Fitting a nanobody to a Triatoma salivary lipocalin

How do you grip a surface made largely of small and polar residues? That is the problem at this site on a putative salivary lipocalin from Triatoma. A few greasy and aromatic side chains sit among loops rich in glycine, serine and glutamine, so a binder must find close packing and hydrogen bonds that can replace those made with water.

Target sequence: MKTIIAVTLLGILMHAYAKECELKQPASNFNSDQYFSIPRVYVTHSKTGQQEVVCRKYETTKNEDGTSVTVTSPDGGTSSGPTVTCTNTPKTDKNGQFSIECVLPQGGTYQVSSSVLATDNQNYAVLQRCDTSGQEDILVLQTNKDGVNEAVTKYIEGQGWNINDWMSRGKANC

Starting nanobody: EVQLVESGGGVVQPGGSLRLSCVASRISIEKRVMAWYRQTPGNQRDWLATITDKGEIDYADSVKGRFTVSRDNAKNTVYLQMNSLRPEDTALYYCRDIFGSYWGQGTLVTVSS

Backbone model:
Amino acid sequence: MKTIIAVTLLGILMHAYAKECELKQPASNFNSDQYFSIPRVYVTHSKTGQQEVVCRKYETTKNEDGTSVTVTSPDGGTSSGPTVTCTNTPKTDKNGQFSIECVLPQGGTYQVSSSVLATDNQNYAVLQRCDTSGQEDILVLQTNKDGVNEAVTKYIEGQGWNINDWMSRGKANC
Amino acid sequence: EVQLVESGGGVVQPGGSLRLSCVASRISIEKRVMAWYRQTPGNQRDWLATITDKGEIDYADSVKGRFTVSRDNAKNTVYLQMNSLRPEDTALYYCRDIFGSYWGQGTLVTVSS
Repeated sequence: MKTIIAVTLLGILMHAYAKECELKQPASNFNSDQYFSIPRVYVTHSKTGQQEVVCRKYETTKNEDGTSVTVTSPDGGTSSGPTVTCTNTPKTDKNGQFSIECVLPQGGTYQVSSSVLATDNQNYAVLQRCDTSGQEDILVLQTNKDGVNEAVTKYIEGQGWNINDWMSRGKANC
Repeated sequence: EVQLVESGGGVVQPGGSLRLSCVASRISIEKRVMAWYRQTPGNQRDWLATITDKGEIDYADSVKGRFTVSRDNAKNTVYLQMNSLRPEDTALYYCRDIFGSYWGQGTLVTVSS
């Protein structure tokens, strides 16, 4: 009885103090050569962000050293924001997870980590992002900026999430 | 509840100055990248400046040289010093953390004769 109570209390305390975003297991079919060969995707949905997150495009170039560079910039409407250059460095032993350093136009830097949760390596991705403060966001990236791929919807629903609650390009009127 | 609260807006003449504050509660700005935006009626929010958790700053071309961002992590506050104000700077001014979903309610700046 005491041991059960102690384990339960310890688990509650650990959860209460753990504010950090933990990267989820990446897609088992993730293929970095194919994924980073997608030249442009749009942020079509964001679980926690607002219009500034979904009115952006990602354009990627692979480097010879195994890293890739993604330039994010505003897309659609009158939305604004900096063009940010992010370098994706693979995490060791986790195919589909990345350490990301982003550089602002005048040289400021910040760090993000990510896990590609679902993808067909060609047309869509569901991307988890964590910042250094422990915040999480989940993005839907698609080559087609309209609508949502059926595989994305199935994945999101399988996680117990409702994509209709998310910010979208349609809701933001990008 | 997490809040960002902007203050310091008001009415000024062209060429004047204002200092805006953004005070965060129930989150710490220390490890966050913070930004200032402004919005005019019928338009989306325009990015003005970003300040990293390390204090590195980027400005939009429209305000570079006139506006200065700073942060005081001990007061959980980000500042926007606005100099040489013009009528086109009339807007509702917001702060945000650039990664998350937190925005303030805005503070109104009116630049008119």

All structures here are modelled, and every effect on binding comes from a calculation rather than an experiment. Positions are numbered sequentially along each chain, not by an antibody scheme. Each round mutates the reference, meaning the best nanobody so far.

Round 1 changes K to S at position 31 in CDR1 and D to E at position 58 in CDR2. K31 packs against target S133, and its backbone bonds to T132. D58 lies against target L104, P105 and Q106, bonding to the Q106 backbone. Does the pair give better affinity than the reference?

Prediction: No, much poorer affinity. No reliable pose emerges, so there are no new contacts to read, and neither mutation can be singled out.

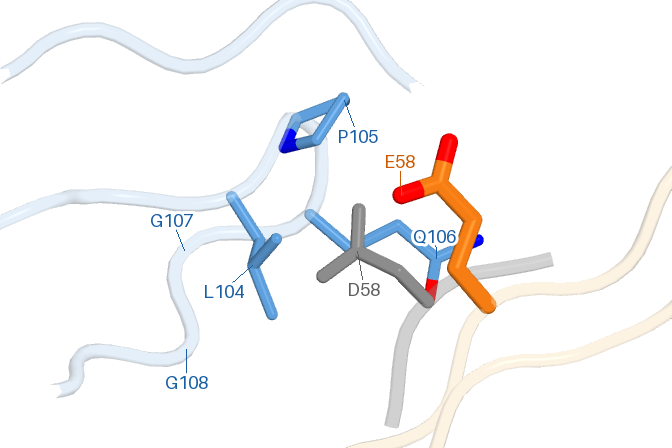
K31S/D58E at position 58, near target L104, P105 and Q106, with the old side chain gray, the new one orange and target residues blue. These views use one predicted model apiece and draw its polar contacts as dashes; the text follows the consensus of the predictions, so the two can differ.

Round 2 changes D to S at position 58, against that same target stretch. Would this tighten or loosen the grip?

Prediction: Tighten it. S58 still touches target L104 and P105, and now hydrogen bonds to the P105 backbone and to Q106. A small, neutral hydroxyl probably suits this uncharged loop better than a carboxylate, which is costly to strip of water. This variant becomes the reference.

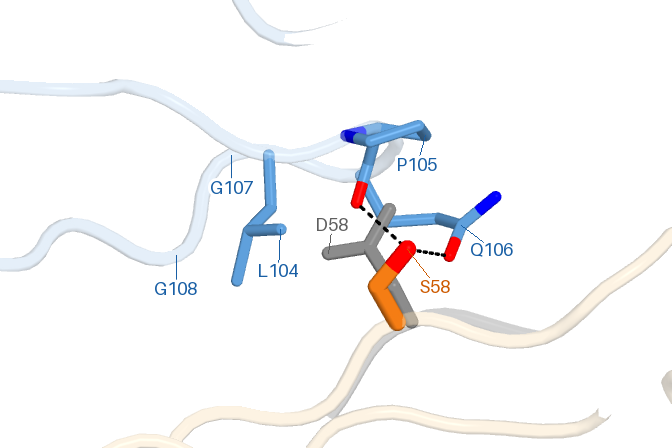
D58S beside target L104, P105 and Q106.

Round 3 changes T to S at position 52 and K to R at position 54, both in CDR2. T52 rests on target G108, while K54 bonds to the side chain and backbone of T109. Does the target get a stronger partner?

Prediction: No, a much weaker one. The pose shifts, S52 only grazes target T109, and R54 keeps the bond to its side chain but not its backbone. The fit along this strand may be delicate, though either mutation could be responsible.

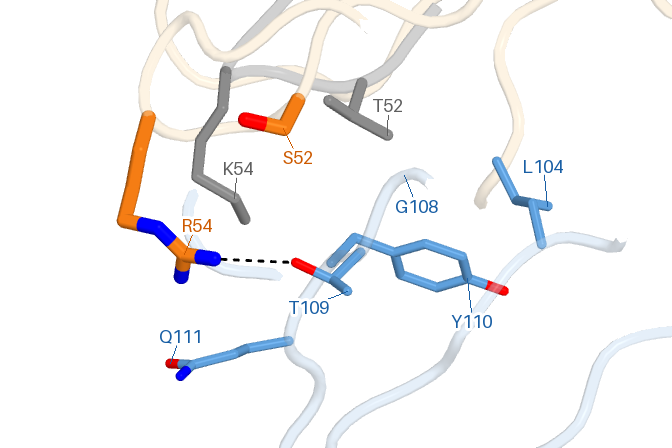
T52S and K54R near target G108, T109 and Y110.

Round 4 changes S to E at position 101 in CDR3, where the serine hydrogen bonds to target Q135. Is this an improvement for binding?

Prediction: No, a large step backward. The model finds no dependable pose. One plausible cause is the added negative charge near the target's acidic D131 and D137.

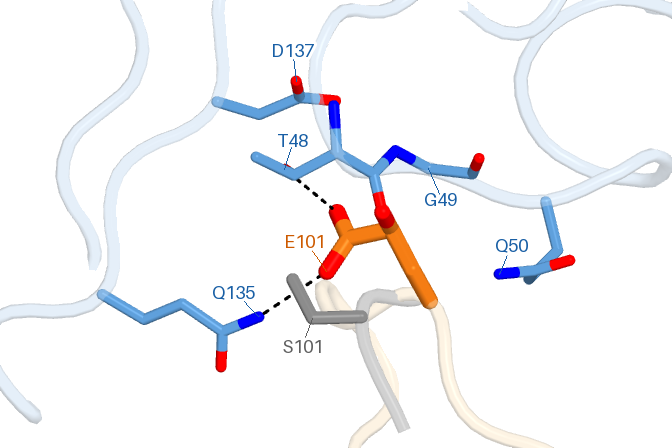
S101E near target T48, Q135 and D137.

Round 5 changes G to R at position 100 in CDR3. The glycine only brushes target T48, G49 and Q50. Would the mutation hurt the grip?

Prediction: Yes, it would weaken binding greatly. R100 reaches target T48 and bonds to Q135, but the pose shifts, and binder Y37 and W47 lose contact with target E52 and G81, respectively. A bulky side chain here seems to fit only at the expense of contacts elsewhere.

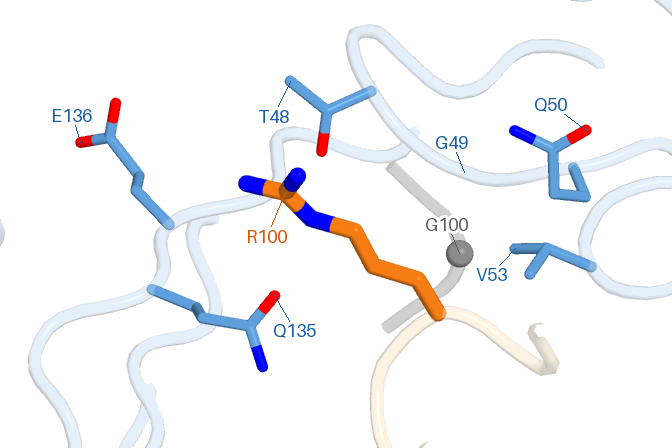
G100R among target T48, G49, Q50 and Q135.

Round 6 changes R to G at position 32 in CDR1, where arginine lies against target S133 and Q135. Does this give better affinity?

Prediction: No, far poorer affinity. G32 scarcely reaches target S133, and the nanobody shifts, again giving up those Y37 and W47 contacts. Losing the side chain probably removes a support and makes the loop floppier.

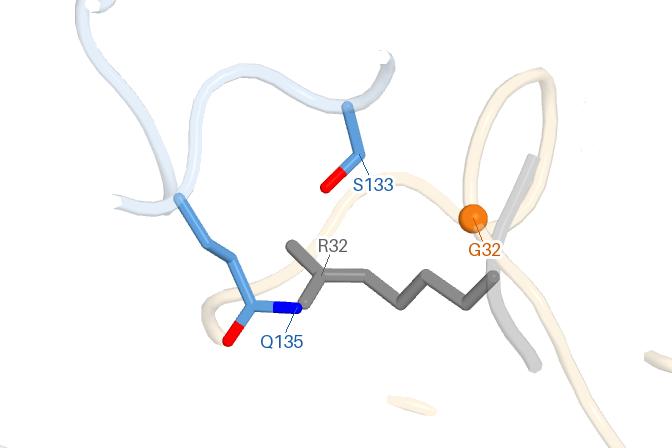
R32G beside target S133 and Q135.

Round 7 changes R to N at position 32 and T to V at position 52, replacing residues that touch target S133 and Q135, and G108, respectively. Would the pair tighten or loosen the grip?

Prediction: Neither, likely. N32 hydrogen bonds to target S133 and V52 settles against T109 and Y110, while binder K31 loses its contacts. Gains and losses may cancel, and arginine does not appear essential at position 32. The reference stays.

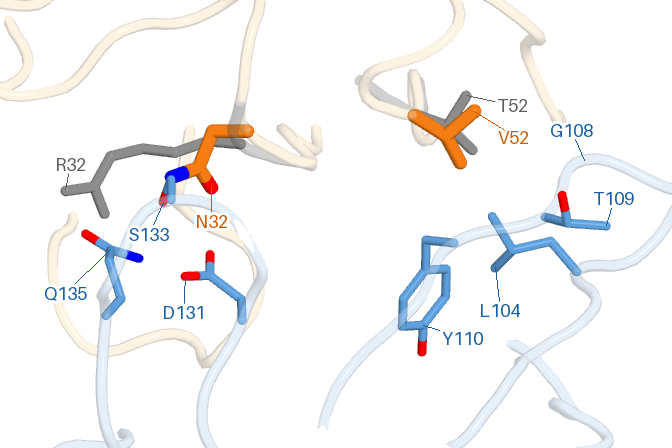
R32N and T52V with target S133, T109 and Y110.

Round 8 changes R to F at position 32, next to target S133 and Q135, and I to T at position 57, a CDR2 residue that skims target P105 and Q106. Does this make a stronger partner?

Prediction: Yes, a stronger one. F32 lies against target S133, and T57 remains as peripheral as the isoleucine. The ring may offer packing without a charge to desolvate, but the contacts do not clearly explain the gain, and neither mutation is tested alone. Both join S58 in the new reference.

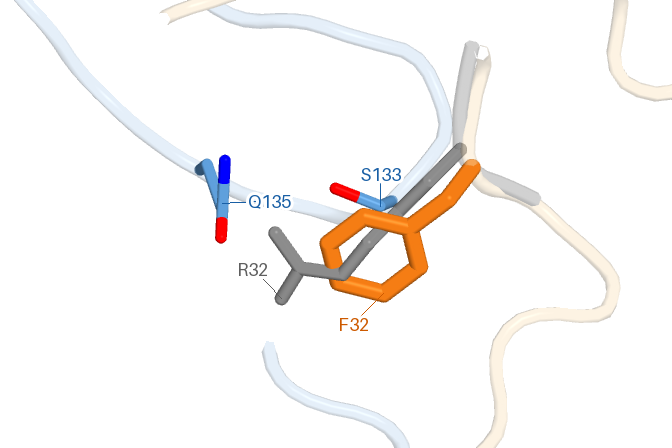
R32F, from the R32F/I57T pair, beside target S133 and Q135.

Round 9 changes S to Q at position 58. The serine touches target L104 and bonds to Q106 and the P105 backbone. Is glutamine an improvement?

Prediction: No, a big step backward, with no trustworthy pose. Glutamine can hydrogen bond too, but is probably too long for partners this close.

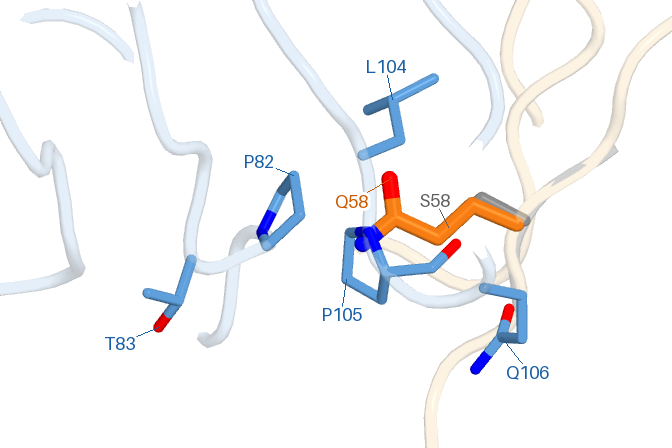
S58Q laid onto the earlier pose, near target L104, P105 and Q106.

Round 10 changes D to K at position 97 in CDR3. The aspartate bonds to target Q135 but sits near the like-charged D131. Would reversing its charge hurt the grip?

Prediction: Yes, it would weaken binding substantially. K97 forms a salt bridge with target D131, yet the hydrogen bond to Q135 goes, as do binder K31's contacts and K54's bond to the target T109 backbone. The longer side chain may disturb more than its charge repays.

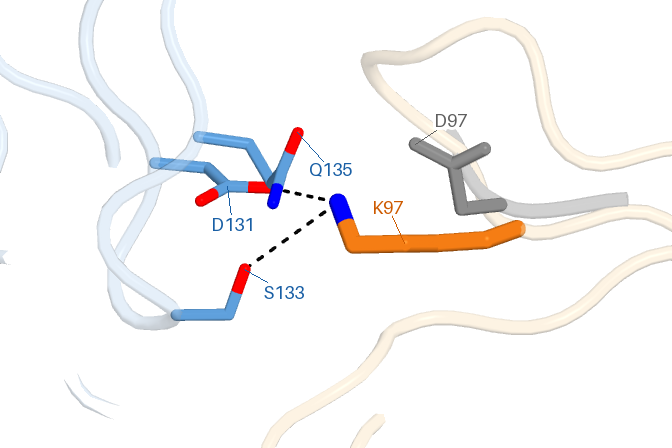
D97K beside target D131, S133 and Q135.

Round 11 changes S to T at position 58, the serine that bonds to target P105 and Q106. Does the extra methyl group give better affinity?

Prediction: No, much poorer affinity. T58 touches target L104, P105 and Q106 and keeps the P105 backbone bond, but no longer bonds to Q106. Branching may turn the hydroxyl unfavorably, although the contact changes look small for such a drop.

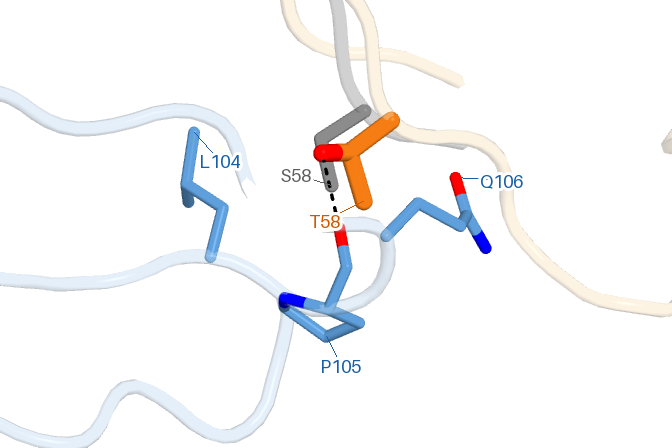
S58T against target L104, P105 and Q106.

Round 12 changes Y to R at position 102, a CDR3 residue that just grazes target Q135. Would this tighten or loosen the grip?

Prediction: Loosen it considerably. R102 makes only a glancing contact with target Q50, and binder K54 loses its bond to the target T109 backbone. These contacts explain little; perhaps the tyrosine helps shape CDR3.

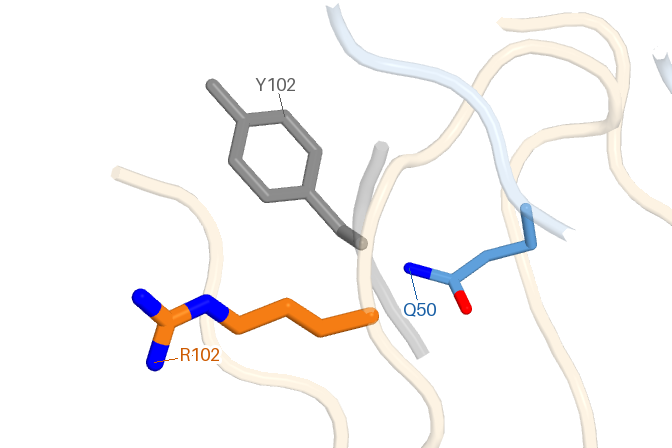
Y102R near target Q50, with the old binder laid onto the new pose.

Round 13 changes G to Y at position 100, which lightly touches target T48, G49 and Q50. Does tyrosine make a stronger partner?

Prediction: No, a far weaker one. Y100 packs against target T48 and Q135 and hydrogen bonds with Q50, Q135 and E136. However, binder W47 loses its hold on target S80 and G81, and K31 its bond to T132. As with arginine, local gains seem to unseat other parts of the interface.

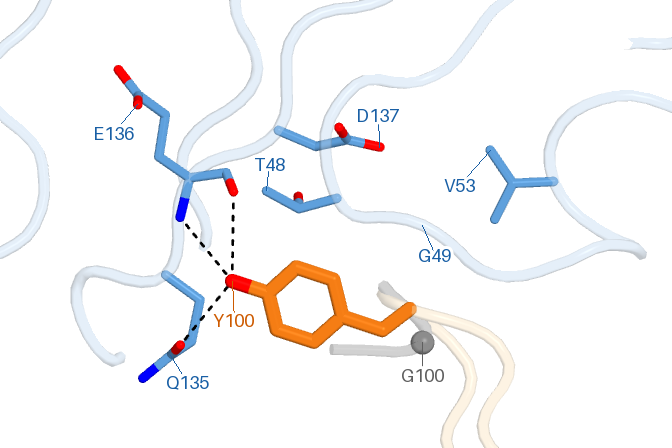
G100Y among target T48, Q135 and E136.

Round 14 changes S to R at position 58, where serine nestles against target L104, P105 and Q106. Is this variant an improvement?

Prediction: No, a major step backward. The nanobody docks differently, with R58 touching target Q51 and forming a salt bridge with E52. Arginine presumably cannot fit where serine sits, and its new ion pair does not compensate.

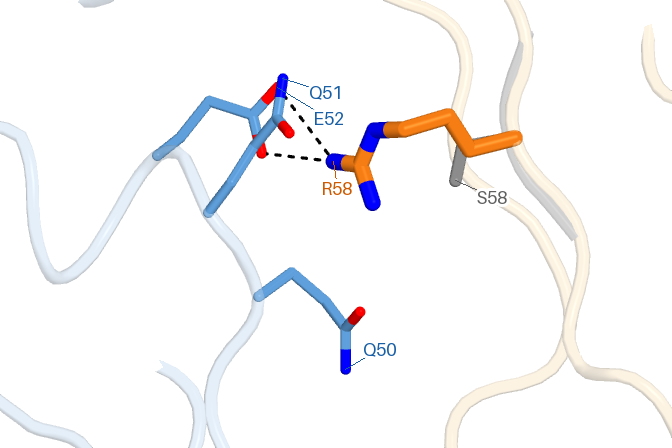
S58R near target Q50, Q51 and E52, with the old binder laid onto the new pose.

Round 15 changes I to N at position 27 in CDR1, which has no lasting contact with the target. Would this hurt the grip?

Prediction: No, binding should hold steady. N27 also makes no consistent contact, which probably explains the tolerance. The reference stays.

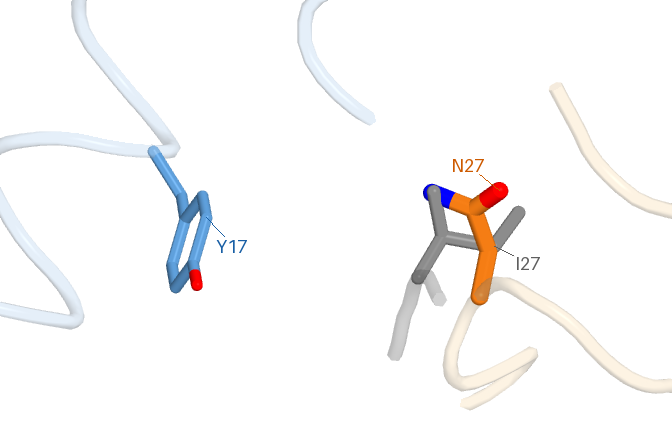
I27N shown with target Y17.

Round 16 changes K to R at position 31 and D to K at position 97. K31 contacts target T132 and S133, while D97 bonds to Q135 near D131. Does the pair give better affinity?

Prediction: No, far poorer affinity, and no reliable pose. Lysine at position 97 already fares badly alone, so this says little about R31.

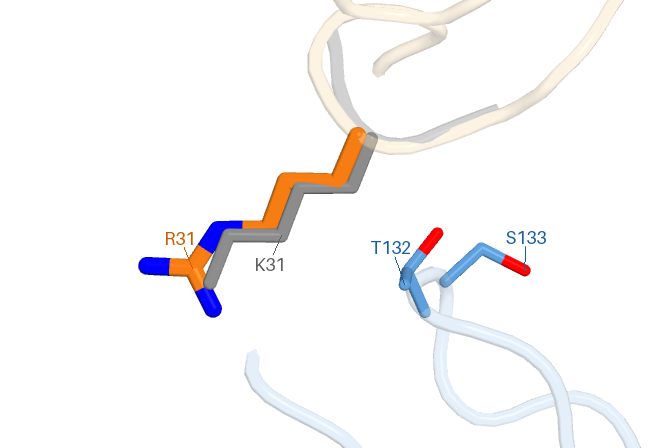
K31R, from the K31R/D97K pair, laid onto the earlier pose near target T132 and S133.

Round 17 changes E to S at position 30 in CDR1 and S to R at position 101. E30 has no steady target contact, and in this reference S101 only skims target T48. Would the pair tighten or loosen the grip?

Prediction: Neither, likely. S30 stays out of contact, while R101 packs against target T48, bonds to Q135 and forms a salt bridge with D131. Binder W47 loses its bond to target S80, possibly offsetting these gains. This acidic neighborhood seems to accept arginine more readily than glutamate, though the second mutation clouds the comparison. Neither change is kept.

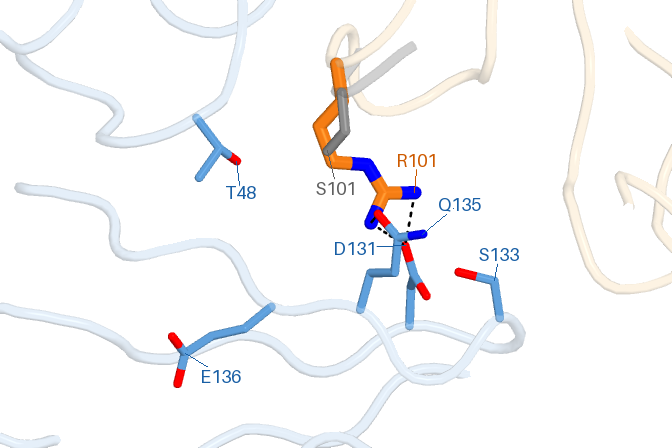
S101R, from the E30S/S101R pair, near target T48, D131 and Q135.

The best design overall is the round 8 nanobody, which carries R to F at position 32, I to T at position 57 and D to S at position 58. It has a confidently modelled interface and is predicted to bind far better than the starting design.

Final nanobody: EVQLVESGGGVVQPGGSLRLSCVASRISIEKFVMAWYRQTPGNQRDWLATITDKGETSYADSVKGRFTVSRDNAKNTVYLQMNSLRPEDTALYYCRDIFGSYWGQGTLVTVSS

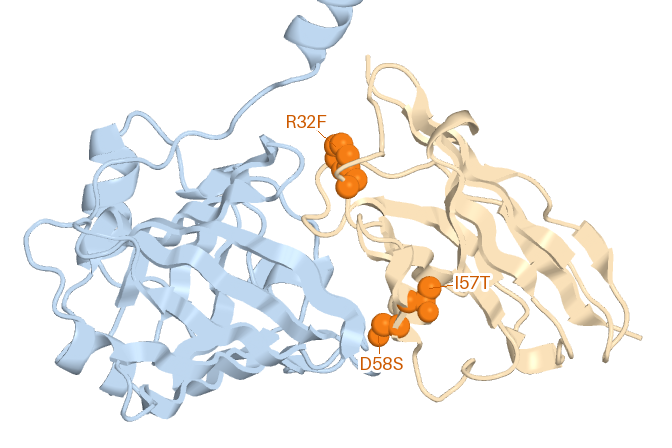
The whole final complex, with the target pale blue, the binder pale orange and side chains that differ from the start as orange spheres.

So what does this target want? The predictions favor a small, unbranched hydroxyl at binder position 58, bonding to target P105 and Q106; threonine and longer side chains fare badly. They favor glycine at position 100 and a side chain at position 32 that reaches target S133, with phenylalanine doing best when accompanied by T57.

The rest of the modelled interface rests partly on residues never mutated here. Hydrophobic V33 and I98 cover target Y110, F99 lies across target V112, R129 and D131, W47 holds the target's S80 to P82 loop, and R96 pairs with target E52. Polar K54 and E56 bond to the target T109 backbone.

The predictions also favor keeping D97 and Y102, and avoiding glutamate at position 101. Above all, they argue against adding bulk just to make a contact: none of the variants with a new salt bridge improves predicted binding, while the one gain traceable to a single mutation comes from a smaller side chain.